A binder for this site on large ribosomal subunit protein uL18 had to meet a chemically mixed surface. Arginines, serines and threonines projected from a set of strands, and the neighbouring loops presented aliphatic side chains among polar backbone groups. Covering such a surface displaces water, a cost that favourable contacts have to repay.

The target sequence was: MNSLKKKIHNSNLRKNRVRAKISGTPERPRLSARISNLHVSAQIIDDTTHQTIASVTTVGQKTAKGNLTEKATWVGNEIAKKAKANKVKQVAFDRGDKKYHGRIKALADAARAGGLEF

The starting design was a 64-residue minibinder: SMDDILDAAYDLMERIDDREEQERFLAFLRGMYRQAIGGYMTEPQKDRLMDMIDALEIAIARSQ

Modelled complex:
Amino acid sequence: MNSLKKKIHNSNLRKNRVRAKISGTPERPRLSARISNLHVSAQIIDDTTHQTIASVTTVGQKTAKGNLTEKATWVGNEIAKKAKANKVKQVAFDRGDKKYHGRIKALADAARAGGLEF
Amino acid sequence: SMDDILDAAYDLMERIDDREEQERFLAFLRGMYRQAIGGYMTEPQKDRLMDMIDALEIAIARSQ
């Protein structure tokens, strides 16, 4: 079976994401946020080694409840805790897609409140 | 390649109509995603997988 036509269509349904030219380093790794209709995720990535230093996701997470804004706040708080545990204070925030500006702001506000600088 | 794996997963997701099979496949996709964000998967690949998980969760919810 060939679903190439549907694959191309589904790729087009995802917003064209202009990848910010933000690259993480060991001294200032990249905080990447990802939001879908149902879930929120965040990663702290060292792009020079392609290593994820810390990650949080609501996917499969029973304790992550509420709407997307509440999930984004939860993720922001949790990624800041993991960043602290990994001695990461400064990050380059990769805002990603413009589609979820309010939820991305909720994540960023929580991460800053947790001590991340960006 | 990871793109080939995601292509195959998407094709299988569209063919599954049984709710129990959908829930098992959802568990599989969730496991893949949790590992993927702990390792390095490209940003488009993460987007694709997250969108697939959303779609399957919605489909399951609609089938009760």

All structures and outcomes described here were computational predictions, not laboratory measurements. The binder faced the target with its second and third helices. Each candidate carried one substitution and was compared with the template, the best design up to that point.

The p.Asp47Gly substitution was predicted to bring a large loss in affinity. Asp47, on helix 3, had formed a salt bridge with target Arg34, whereas the glycine candidate could not be placed reliably on the target. Losing the charge pair was a likely cause, although glycine may also have destabilised the helix. The starting design remained the template.

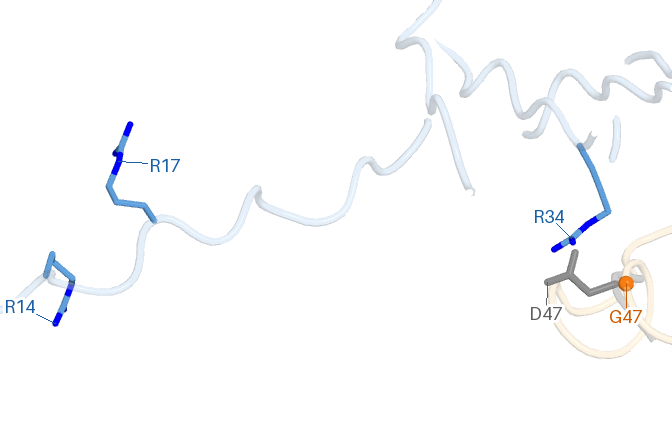
The p.Asp47Gly site, with the old side chain in gray, the new residue in orange, and target Arg14, Arg17 and Arg34 in blue. Throughout, dashed lines are the polar contacts of just the one model drawn; the text counts only contacts that most of the models share.

The p.Glu43Lys candidate was expected to bind far less strongly. Glu43, also on helix 3, had rested against target Arg19 and paired with target Arg30 and Arg34. With lysine, no dependable binding mode emerged, plausibly because a positive charge now confronted these arginines. Glutamate was retained.

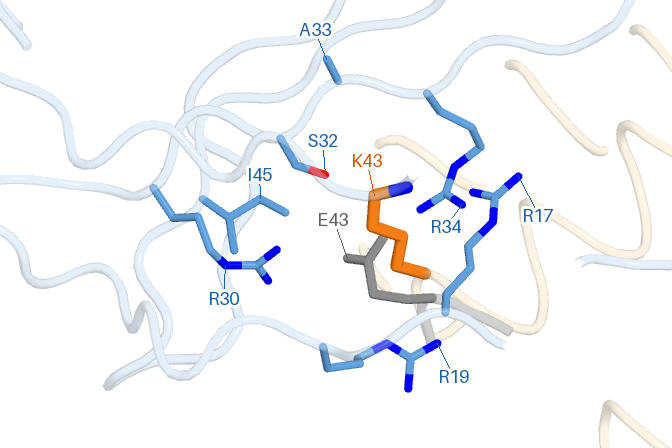
The p.Glu43Lys candidate overlaid on the template pose, near target Arg19, Arg30 and Arg34.

For this binder, p.Tyr33Lys severely hindered modelled binding. From helix 2, Tyr33 had hydrogen-bonded to target Ser41 and lain against that residue, Thr57 and Val59. The lysine candidate had no trustworthy placement and was discarded. A flexible, charged chain was probably a poor substitute for the broad ring and its hydroxyl.

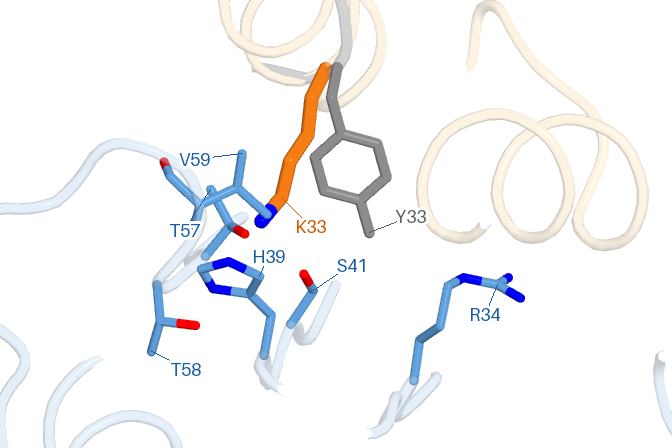
The p.Tyr33Lys candidate overlaid on the template pose, beside target Ser41, Thr57 and Val59.

As a result of p.Glu57Lys, computed affinity fell sharply. Glu57, on helix 3, had touched target Leu38 and His39 and hydrogen-bonded to the histidine. With lysine, the arrangement of the complex became uncertain, perhaps because its ammonium group could not accept a hydrogen bond as the carboxylate could. The template was unchanged.

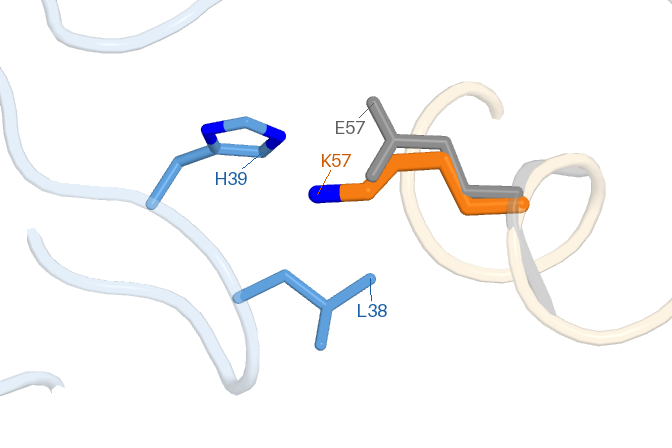
The p.Glu57Lys candidate superimposed on the template pose, with target Leu38 and His39.

The prediction for p.Asp47Gln was a large loss in affinity. No credible complex replaced the one in which Asp47 had paired with target Arg34, and the aspartate stayed. Because glutamine is polar and comfortable in a helix, the missing negative charge was the simplest explanation covering both this candidate and the glycine one.

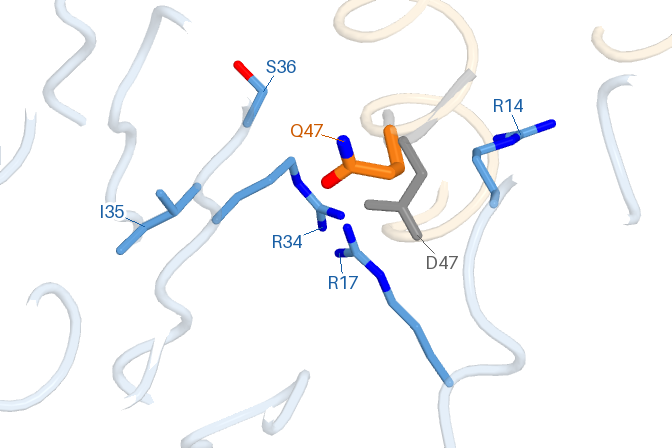
The p.Asp47Gln candidate overlaid on the template pose, near target Arg14, Arg17 and Arg34.

The p.Glu43Arg candidate was predicted to bind much more weakly and was set aside. Like lysine, arginine gave no reliable placement where glutamate had bridged target Arg30 and Arg34. Both results were consistent with attraction having turned into repulsion.

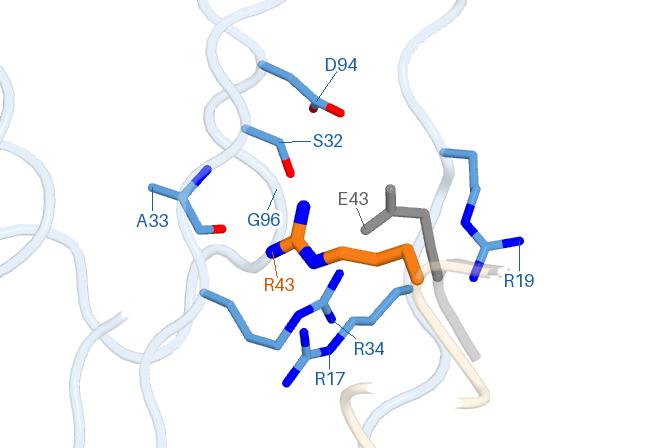
The p.Glu43Arg candidate superimposed on the template pose, with target Arg19, Ser32, Arg34 and Asp94.

Modelled binding was greatly impaired by p.Tyr33Leu. Leucine had no hydroxyl to offer target Ser41 and less surface for Thr57 and Val59, and the binder's position was left unresolved. Hydrophobicity alone therefore seemed insufficient here, and tyrosine was kept.

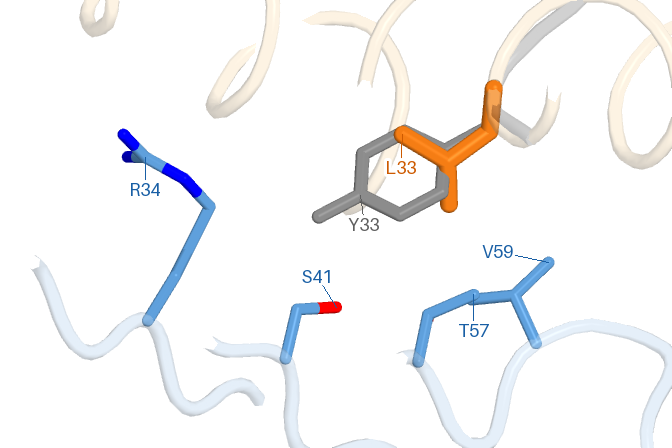
The p.Tyr33Leu candidate overlaid on the template pose, beside target Ser41, Thr57 and Val59.

Following p.Arg48Trp, predicted affinity held about level. Arg48, on helix 3, had made no persistent contact with the target. Tryptophan reached target Lys7, but binder Met50 lost touch with target Val40. These changes may have offset each other or mattered little, and the substitution was not adopted.

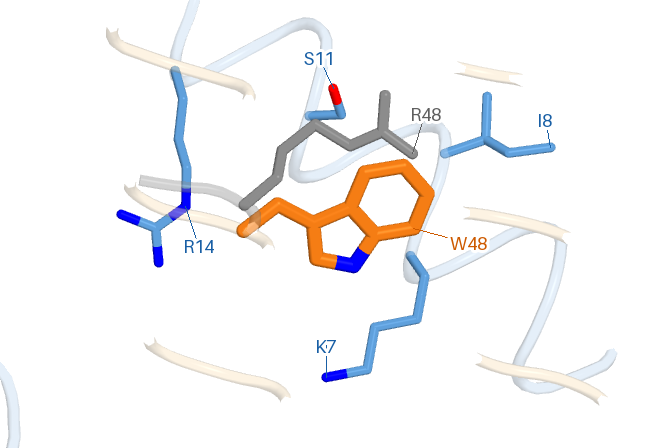
The p.Arg48Trp site with target Lys7, Ile8, Ser11 and Arg14.

For p.Ile37Leu, the prediction was a large gain in affinity. Like isoleucine, leucine at this helix 2 position nestled against target Gln43, Ser55 and Thr57 and hydrogen-bonded through its backbone to Gln43. Its backbone now also bonded to target Thr52. Elsewhere, binder Glu43 gained a hydrogen bond to target Ser32, while binder Tyr33 lost contact with target Thr57. Moving the side-chain branch away from the backbone generally suits a helix, and may have let the binder settle better against the strands. This candidate became the template.

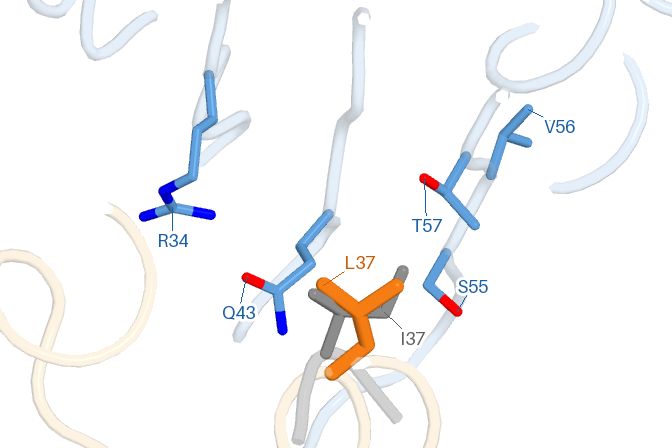
The p.Ile37Leu site with target Gln43, Ser55 and Thr57.

The p.Lys46Leu candidate was expected to bind more strongly. Lys46, on helix 3, had hydrogen-bonded to target Gln43 but held its positive charge close to target Arg34. Leucine gave up that bond and kept the packing against the arginine, so relief of repulsion was a reasonable explanation. Binder Tyr33 also regained target Thr57, although binder Leu37 lost its bond to target Thr52 and binder Glu43 approached the similarly charged target Asp94. The template now carried both leucines.

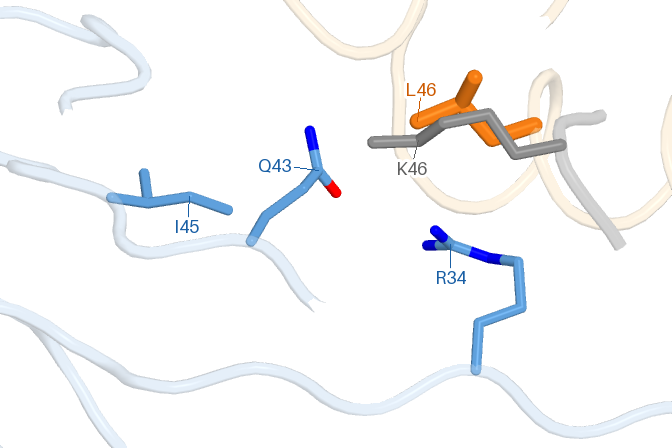
The p.Lys46Leu site with target Arg34, Gln43 and Ile45.

In this background, p.Arg34Gln was roughly neutral for modelled binding. The binder's own Arg34, on helix 2, had hydrogen-bonded to the backbone of target Val59, and glutamine did the same. The contact thus appeared not to need a charge. The template kept its arginine.

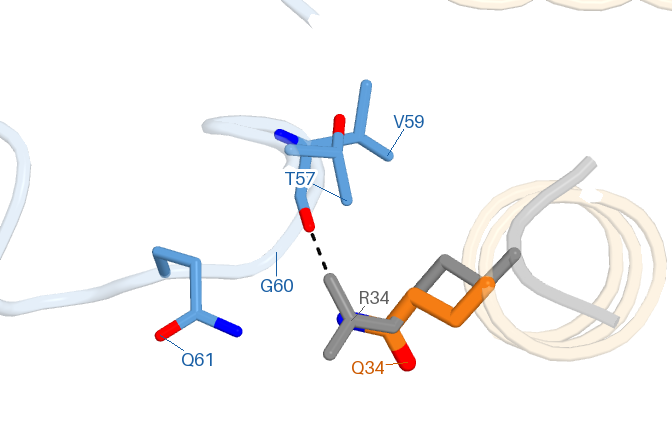
The binder's p.Arg34Gln site with target Val59, Gly60 and Gln61.

With p.Arg30Ser, computed affinity was essentially maintained. Binder Arg30, on helix 2, had leaned on target Val59, which serine only grazed. Binder Glu43 gained a backbone hydrogen bond to target Arg34, while binder Met50 and Ile58 lost contact with target Val40 and Leu38, respectively. The long side chain seemed dispensable, but serine was not carried forward.

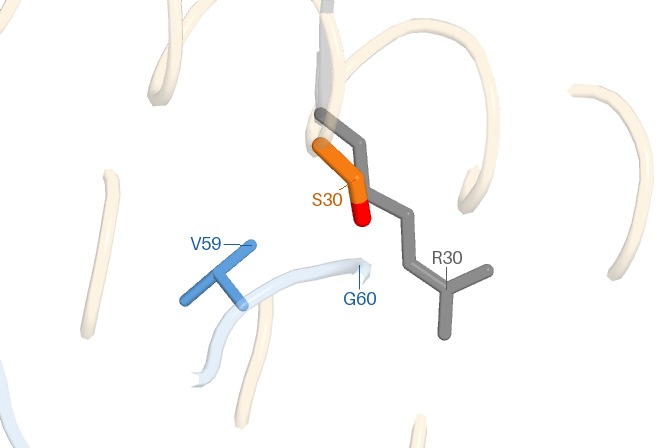
The binder's p.Arg30Ser site with target Val59 and Gly60.

The p.Asp54Tyr substitution was predicted to cost a great deal of affinity. Asp54, on helix 3, had hydrogen-bonded to target Ser36 and to the backbone of Asn37 and Leu38, while also touching Leu38. Tyrosine bonded to Asn37 and lay against Asn37 and Leu38, but did not reproduce that network. Binder Met50 also parted from target Arg34 and Val40, and binder Ile53 from target Val59. The loop probably suited a compact carboxylate better than a bulky ring, and aspartate was retained.

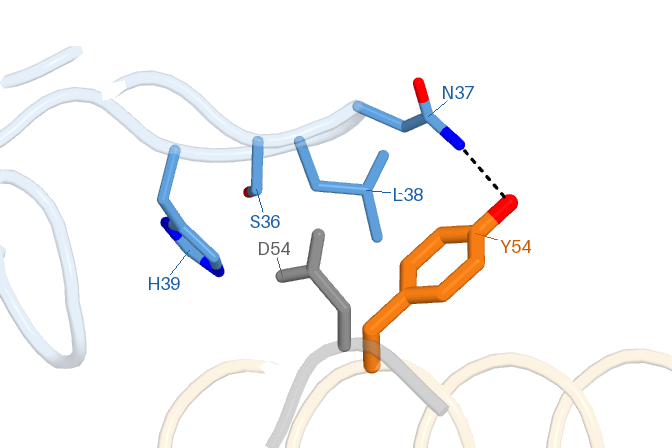
The p.Asp54Tyr site with target Ser36, Asn37, Leu38 and His39.

The p.Ile58Glu candidate was expected to bind about as strongly as the template, which it did not replace. Glutamate preserved this helix 3 position's contact with target Leu38 and added a salt bridge to target Lys7. The contacts did not explain the lack of benefit, though ion pairs exposed to water often contribute little.

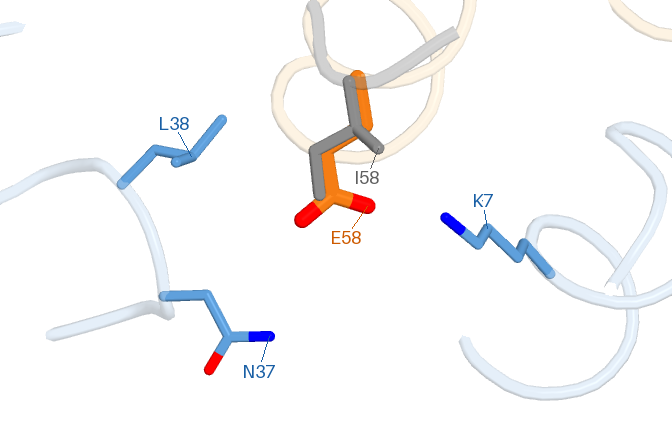
The p.Ile58Glu site with target Lys7, Asn37 and Leu38.

For this binder, p.Met52Ile made no real difference to predicted binding. Neither residue at this helix 3 position engaged the target consistently, and the accompanying loss of contact between binder Met50 and target Val40 appeared to be tolerated. The template stood.

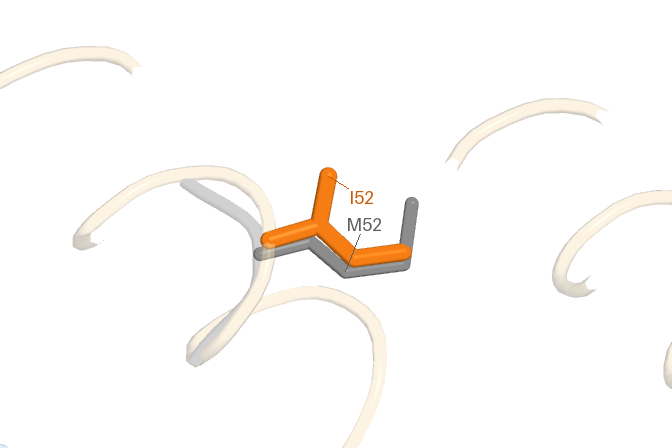
The p.Met52Ile site, with no target residue near enough to be drawn.

As a result of p.Leu46Arg, computed affinity decreased. Arginine hydrogen-bonded to target Gln43 in place of leucine's packing against target Arg34, and the binder shifted. Target Arg34 lost its salbridge partner Glu43 on the binder, instead pairing with binder Asp51 and packing against binder Asp47, while binder Leu37 recovered its backbone bond to target Thr52. As with lysine, the bond to Gln43 apparently did not compensate for a positive charge in this neighbourhood. Leucine was kept.

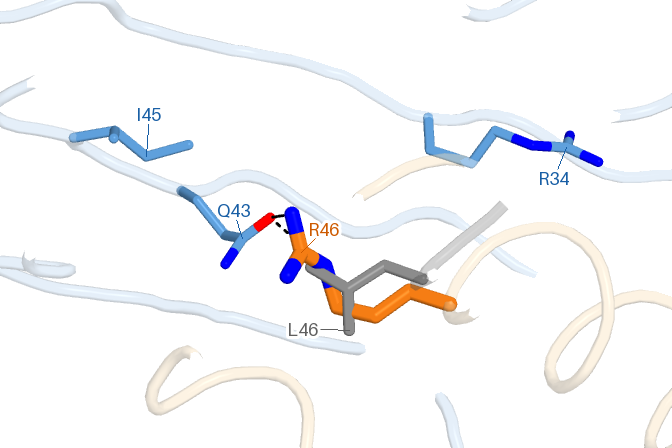
The p.Leu46Arg site with target Arg34, Gln43 and Ile45.

The best design combined p.Ile37Leu and p.Lys46Leu. Its interface was modelled with confidence, and it was predicted to bind far better than the starting design.

Its sequence was: SMDDILDAAYDLMERIDDREEQERFLAFLRGMYRQALGGYMTEPQLDRLMDMIDALEIAIARSQ

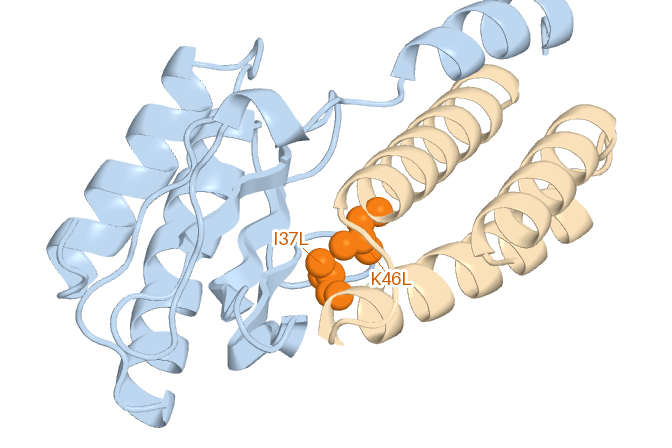
The final complex, with the target in pale blue, the binder in pale orange, and the side chains that differed from the start as orange spheres.

Taken together, the predictions favoured acidic residues along helix 3: Glu43 and Asp47 facing the target's arginines, a compact Asp54 against the target loop from Ser36 to Leu38, and Glu57 beside target His39. Among them, position 46 fared best with an uncharged leucine against target Arg34, and binder Met50 supplied packing, although it was never varied. On helix 2, the preference was for tyrosine at position 33, over target Ser41, Thr57 and Val59, and for leucine over isoleucine at position 37. Binder positions 30, 34, 48, 52 and 58 each tolerated the one alternative tried. The predictions argued against positive charge at positions 43, 46 and 57, loss of the carboxylate at 47, a bulky ring at 54, and lysine or leucine in place of Tyr33.